Q: A lysine in one of the target's loops lies among aromatic side chains from the binder. What are these two proteins? Here are the sequences.

Target: MLSKSSTYAIRAVLFLSLNSDDEKKYNPKSIAEIIDIPAPFLAKTLQELTKRNIISSRKGRNGGFYLTDADRQNSMISIVAAIDGLEKFQGCSLGLPVCDSENPCPIHHLVSPLRNKLVGELTNKTIASFSKEIKEGHTHLF

Starting binder: SLRGVLEAFSEYISANLYEATLTEHLEFVNEQIARAKEEGGENAEELLEKLYELKALVEADLAKGDPDDISYDIFDMFFASYEFLMENA

Computed backbone of the complex, before any changes:
Amino acid sequence: MLSKSSTYAIRAVLFLSLNSDDEKKYNPKSIAEIIDIPAPFLAKTLQELTKRNIISSRKGRNGGFYLTDADRQNSMISIVAAIDGLEKFQGCSLGLPVCDSENPCPIHHLVSPLRNKLVGELTNKTIASFSKEIKEGHTHLF
Amino acid sequence: SLRGVLEAFSEYISANLYEATLTEHLEFVNEQIARAKEEGGENAEELLEKLYELKALVEADLAKGDPDDISYDIFDMFFASYEFLMENA
């Protein structure tokens, strides 16, 4: 469903949403120690998210990664799109060239509603929305 | 072997890359060039090609004279060099 890379990216972004701003930036090593993932892998992930304008960074003295309030309004799906692309959420789960409600594969009616629900929720909800649930104690990051 | 260079890159990209100045980037790259030259061999020569390209990118940004204008191409080349080291060191 979500790759390990996307799960690490989501965890890092939600950590930054809760803890960072343009006056409080984090380097990849610090984030990686907190969320327990390989630091150089996270560094590459955060750079890709920055290049895609999902999160912010400053380079040079006092540099690091952070989220602005505008960044927090990015959709959750943008993280997955940046890391894995969205092709895995399109087409057939069995790899058939034609698979839809008129020409279903054996599991289409099971998988399609679940996939559409997941993609819809990630598309319609922001980073801020998810981090607010954590802040209010309804979900957890650790 | 290139293992020492790999370890240096791993620490640098994790802890220093986004906080370092262009001068610090140049110093780090020059240190790794020297280590790769001392090591020698086919993998060291291929790494040197990447390190010289990285050095040229850093020097180009230094010549602009704006310490806040650090090109993302520098970071891309740091990651390309790290990935090479992960595969071959």
């Amino acid at each position: 469903m979500l790759s390990k890379s996307s799960t690490y990216a989501i965890r890092a972004v939600l950590f930054l949403s809760l803890n960072s701003d343009d006056e409080k930036k984090y380097n990849p090593k610090s984030i990686a120690e907190i969320i327990d993932i390989p630091a150089p892998f996270l560094a590459k992930t955060l750079q890709e998210l920055t290049k895609r304008n999902i999160i912010s960074s400053r380079k040079g003295r006092n540099g690091g990664f952070y989220l602005t309030d505008a960044d927090r309004q990015n959709s959750m799906i943008s993280i997955v799109a940046a890391i894995d692309g969205l092709e895995k959420f399109q087409g057939c789960s069995l790899g058939l060239p034609v698979c839809d409600s008129e020409n279903p594969c054996p599991i289409h009616h099971l998988v399609s509603p679940l996939r559409n629900k997941l993609v819809g929720e990630l598309t319609n909800k922001t980073i801020a929305s998810f981090s607010k649930e954590i802040k209010e104690g309804h979900t957890h990051l650790f | 072997s290139l293992r020492g260079v790999l370890e240096a890159f791993s620490e640098y990209i994790s802890a220093n890359l986004y906080e370092a100045t262009l001068t610090e980037h140049l110093e780090f790259v020059n240190e790794q060039i020297a280590r790769a030259k001392e090591e020698g061999g086919e993998n060291a020569e291929e790494l040197l090609e990447k390190l010289y390209e990285l050095k040229a990118l850093v020097e180009a940004d230094l010549a602009k004279g704006d310490p806040d204008d650090i090109s993302y191409d520098i970071f891309d080349m740091f990651f390309a060099s790290y990935e090479f080291l992960m595969e071959n060191a």

A: The target is an Rrf2 family transcriptional regulator from Flavobacteriia, and that lysine is its Lys59. The other chain is an 89-residue minibinder that engages it mainly through helices 1 and 4. All structures and binding outcomes here are computed predictions, not measurements.

Q: Call the best design so far the template, with each swap made on it and compared with it. What does A15N do in helix 1?

A: It is predicted to be deleterious. Ala15 rests against the target's Lys29, which asparagine only grazes, and contacts with the target's Ala39 and Ser57 disappear elsewhere. The larger side chain may fit poorly here.

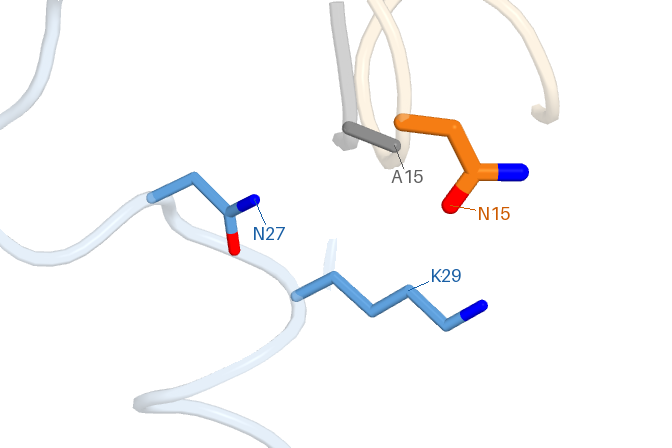
A15N beside the target's Asn27 and Lys29, with the old side chain gray, the new one orange and target residues blue. Each close-up shows one of several predicted models, with close polar atoms joined by dashes; the text follows the consensus of the predictions, so the two can differ.

Q: And D76Y, in helix 4?

A: Predicted binding is greatly reduced. Asp76 forms a salt bridge with the target's Lys51, which tyrosine cannot supply. The variant cannot be placed reliably on the target, so blaming the lost charge or the added bulk is only an inference.

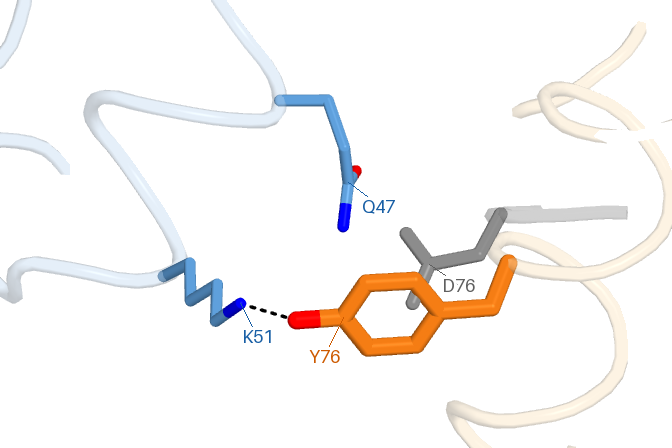
D76Y with the target's Gln47 and Lys51.

Q: How does E19N fare in helix 1?

A: It is predicted to be neutral, so Glu19 stays. The position trades contact with the target's Asn27 for contact with Gly63, and gains and losses elsewhere seem to balance.

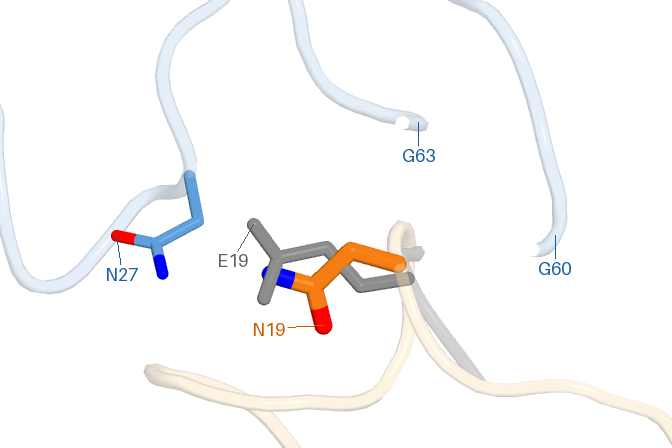
E19N near the target's Asn27, Gly60 and Gly63.

Q: What about Y72D, in helix 4?

A: The modelled interface improves, and Asp72 enters the template. Tyr72 lies against the target's Thr50 and Lys59 and hydrogen bonds to Ser57, whereas aspartate forms a salt bridge with Lys59. Pairing that charge plausibly outweighs losing the ring. The binder's Ala15 also gains a backbone hydrogen bond to the target's Asn27, while Ile70 loses its own to Lys59.

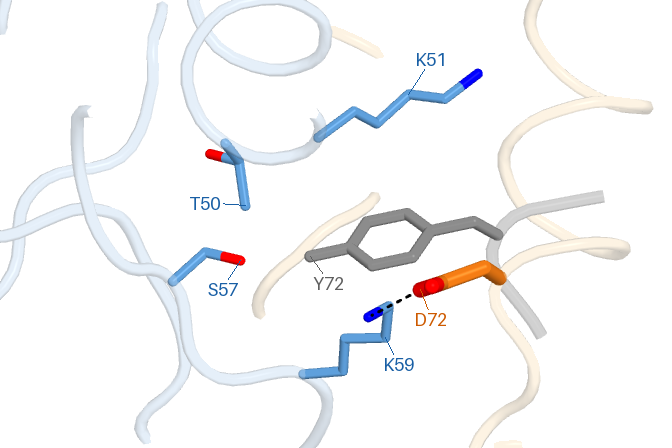
Y72D among the target's Thr50, Lys51, Ser57 and Lys59.

Q: What happens with A15H?

A: The predicted effect is negative. Histidine still touches the target's Lys29, but the backbone bond to Asn27 goes, as does the salt bridge from the binder's Glu11 to Lys29. Contacts with the target's Ala39 and Ser57 vanish as they do with asparagine, again suggesting little room.

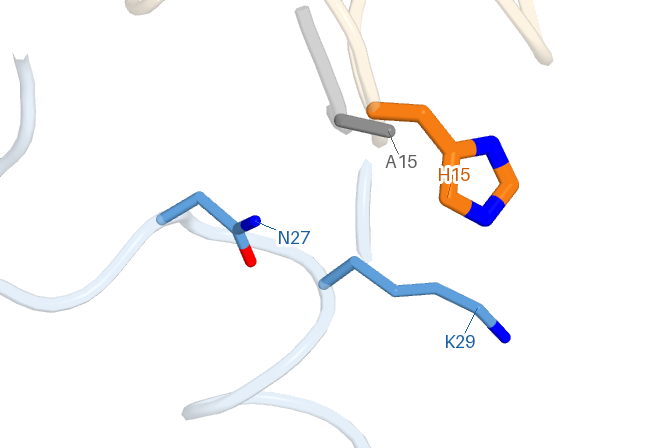
A15H beside the target's Asn27 and Lys29.

Q: And I70T, in a binder loop?

A: It is predicted to diminish binding. Ile70 leans on the target's Lys59, while threonine makes a backbone hydrogen bond to it instead. Lysine has a long hydrocarbon stem, which may be better served by a nonpolar neighbour.

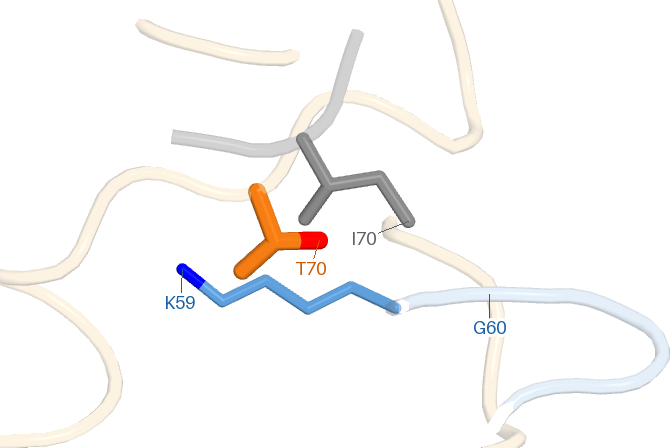
I70T with the target's Lys59 and Gly60.

Q: What does A8G do in helix 1?

A: Predicted binding is essentially unchanged. Neither residue has a lasting contact with the target. The binder's Tyr18 loses touch with the target's Lys59 at no evident cost, and the template keeps Ala8.

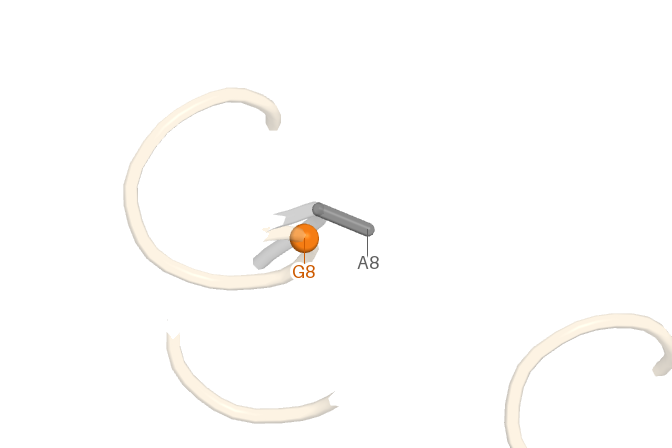
A8G, with no target residue near enough to be drawn.

Q: How does the round with E83D, in helix 4, turn out?

A: The swap is predicted to be beneficial and is carried forward. Both acids form a salt bridge with the target's Lys44. With the shorter one, the binder's Ile13 gains contact with the target's Ala43, and the binder's Tyr82 with Lys44, so the helices may sit more snugly.

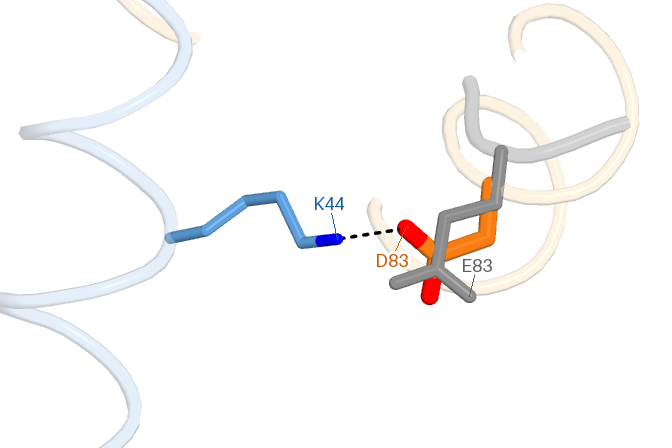
E83D beside the target's Lys44.

Q: And its neighbour, with Y82W?

A: Predicted binding is improved, and Trp82 joins the template. Tyrosine touches the target's Pro40 and Lys44; tryptophan keeps both and reaches Phe41, which the binder's Met86 now meets too. The larger ring system probably covers this nonpolar patch more fully.

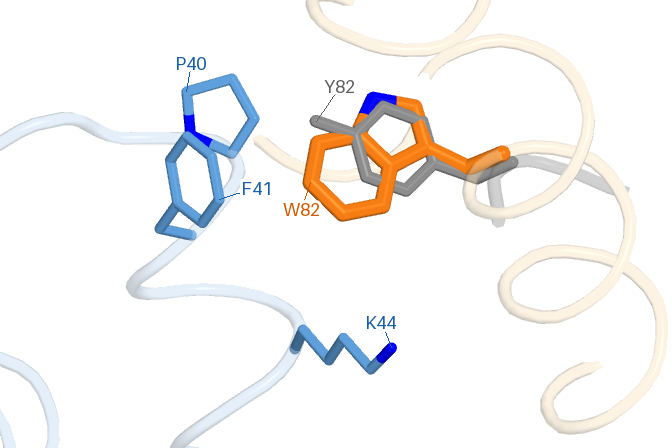
Y82W with the target's Pro40, Phe41 and Lys44.

Q: What does W82F do at the same position?

A: The modelled interface deteriorates. Phenylalanine retains the target's Pro40 and Lys44, but neither it nor the binder's Met86 reaches Phe41. Since tyrosine misses it too, tryptophan's advantage appears to be its size.

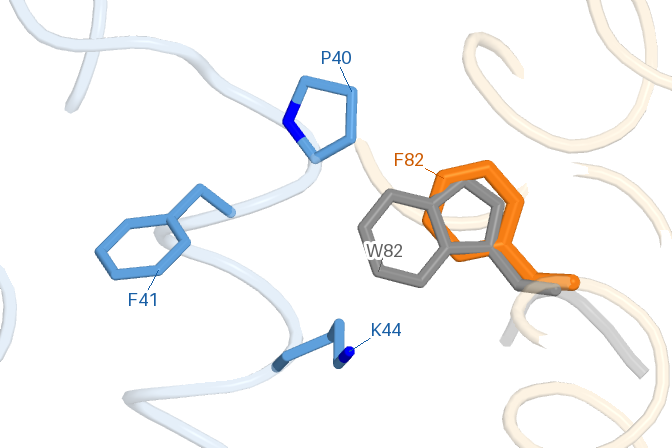
W82F with the target's Pro40, Phe41 and Lys44.

Q: What about F79Y, also in helix 4?

A: Its predicted effect is negative. Tyrosine keeps Phe79's contacts with the target's Ala43, Lys44 and Gln47, and adds a hydrogen bond to the Ala43 backbone. In binder helix 1, however, Ile13 loses Ala43, Ala15 loses its bond to Asn27, and Tyr18 changes partners. Accommodating the hydroxyl may cost more than the new bond returns.

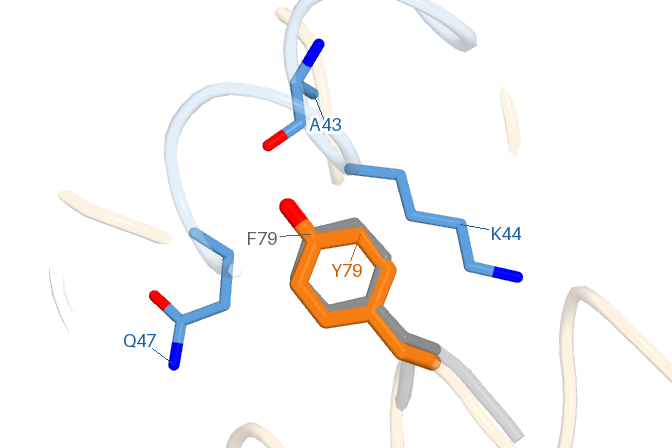
F79Y against the target's Ala43, Lys44 and Gln47.

Q: And F75W, a turn earlier?

A: This one is predicted to be neutral. Phe75 touches the target's Gln47 and Lys59, and tryptophan adds Ser57, Arg58 and Phe65. Among other shifts, the binder's Tyr18 and Ala15 lose hydrogen bonds to the target's Gln47 and Asn27, respectively, which may cancel the gain.

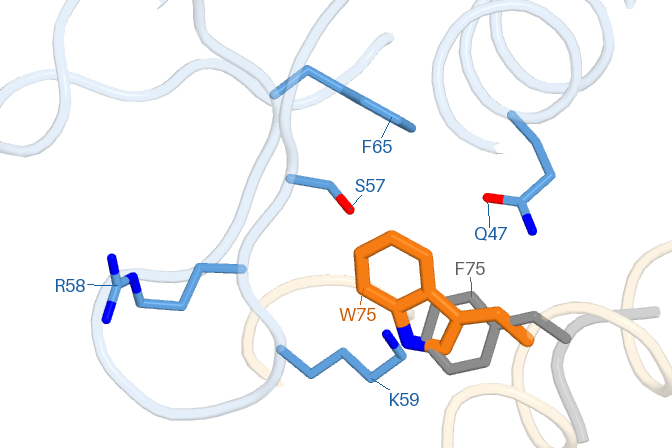
F75W among the target's Gln47, Ser57, Arg58, Lys59 and Phe65.

Q: How does F75N compare with the template?

A: Predicted binding is about the same, and Phe75 stays. Asparagine only brushes the target's Gln47 and Lys59, while the binder's Asp76 gains a hydrogen bond to Gln47. A ring seems dispensable here.

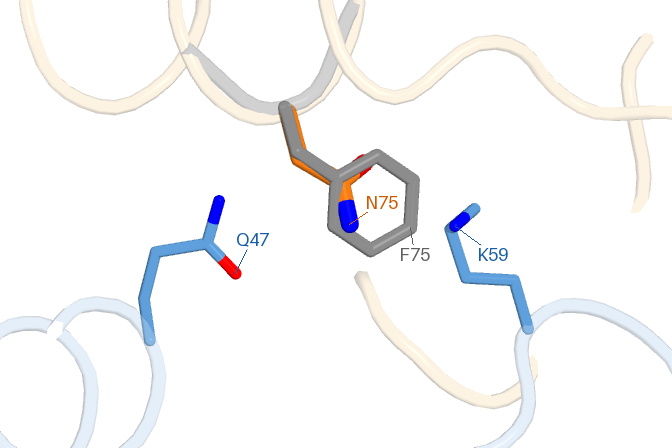
F75N near the target's Gln47 and Lys59.

Q: What happens with F79E?

A: It is predicted to be strongly deleterious. Glutamate forms salt bridges with the target's Lys44 and Lys51 and still touches Gln47, but gives up Ala43. The binder's Ile13 also comes away from the target's Pro40 and Ala43. Charge pairing apparently cannot replace the ring's nonpolar packing.

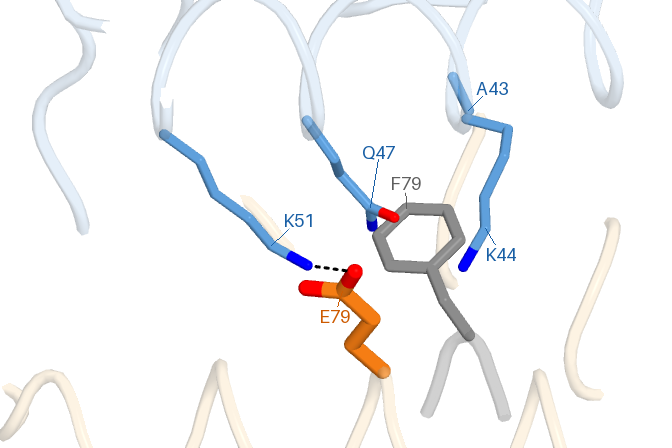
F79E with the target's Ala43, Lys44, Gln47 and Lys51.

Q: Back in helix 1, what does Y18T do?

A: The predicted effect is negligible. Threonine loses tyrosine's hydrogen bond to the target's Gln47 and its contact with Ser57. It still touches Phe65 and keeps the backbone-to-backbone hydrogen bond with Gly60, which may be what matters.

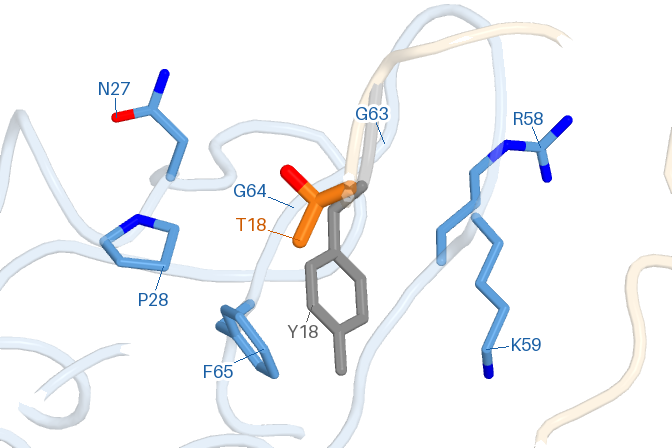
Y18T amid target residues including Asn27, Pro28, Lys59 and Phe65.

Q: And the round with F79D?

A: The modelled interface deteriorates sharply. Aspartate pairs with the target's Lys44 but loses the ring's packing against Ala43, Lys44 and Gln47. The binder's Ile13 and Ile70 lose their contacts too, and a new salt bridge from its Asp68 to the target's Arg61 does not compensate. As with glutamate, the missing ring is the likely cause.

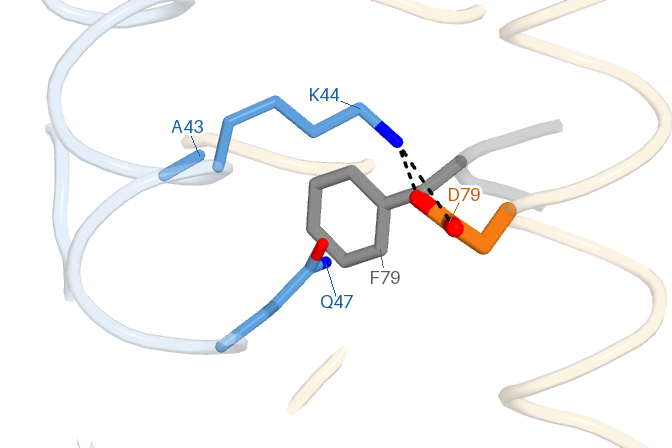
F79D with the target's Ala43, Lys44 and Gln47.

Q: How does Y18H fare?

A: It leaves predicted binding roughly unchanged, so Tyr18 remains. Like threonine, histidine gives up the target's Gln47 and Ser57 but preserves the Gly60 backbone bond and the Phe65 contact, supporting the same reading.

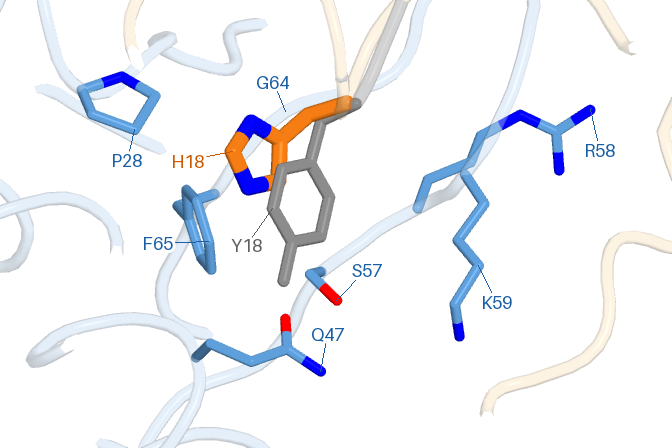
Y18H amid target residues including Gln47, Ser57, Lys59 and Phe65.

Q: What about D72Q, in helix 4?

A: It is predicted to be neutral, and the template keeps Asp72. A hydrogen bond replaces the salt bridge to the target's Lys59, and the binder's Asp76 gains one to the target's Gln47. A polar partner for Lys59 may be enough, even without a charge.

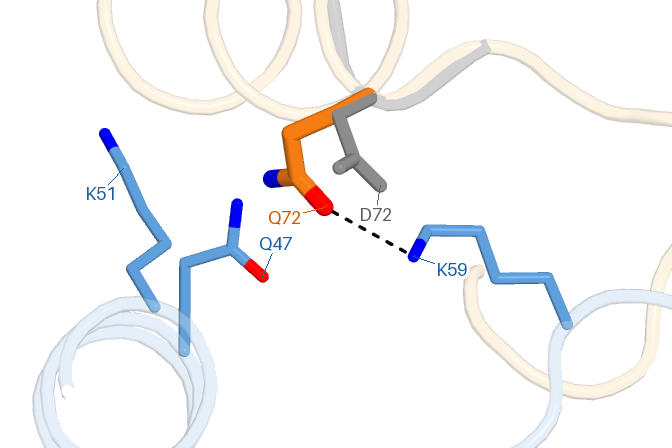
D72Q near the target's Gln47, Lys51 and Lys59.

Q: Which design ranks best overall?

A: The one carrying Y72D/Y82W/E83D. Its predicted binding is greatly improved over the start, and its interface is modelled with confidence.

Its sequence is: SLRGVLEAFSEYISANLYEATLTEHLEFVNEQIARAKEEGGENAEELLEKLYELKALVEADLAKGDPDDISDDIFDMFFASWDFLMENA

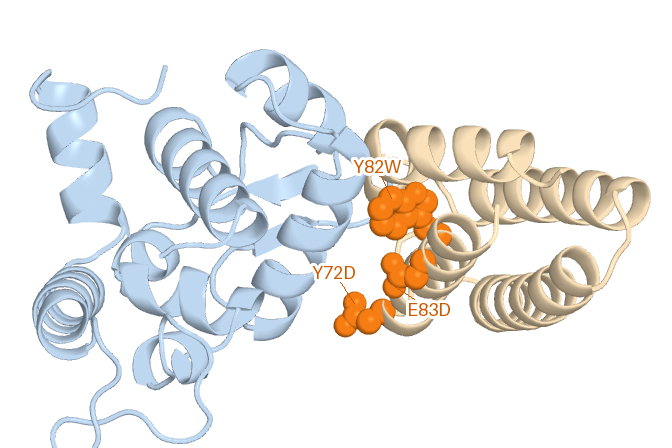
The whole final complex, with the target pale blue, the binder pale orange and the side chains of Y72D/Y82W/E83D as orange spheres.

Q: So what does this target want from a binder?

A: The predictions favor nonpolar cover for the target helix bearing Pro40, Phe41 and Ala43. On the binder, that means phenylalanine at 79 and tryptophan at 82, with Ile13 and Met86 alongside. Around that patch they favor partners for the target's lysines: Asp76 for Lys51, the short Asp83 for Lys44, and aspartate or glutamine at 72 for Lys59, with the nonpolar Ile70 beside it.

Binder helix 1 contributes backbone hydrogen bonds from Ser14, Ala15 and Tyr18, plus a salt bridge from Glu11 to the target's Lys29. Binder positions 8, 18, 19 and 75 tolerate the swaps tried. The predictions disfavor larger residues in place of Ala15, threonine at 70, tyrosine at 76 and a smaller ring at 82. At 79 they disfavor an added hydroxyl and, far more, an acid, even though it forms a salt bridge.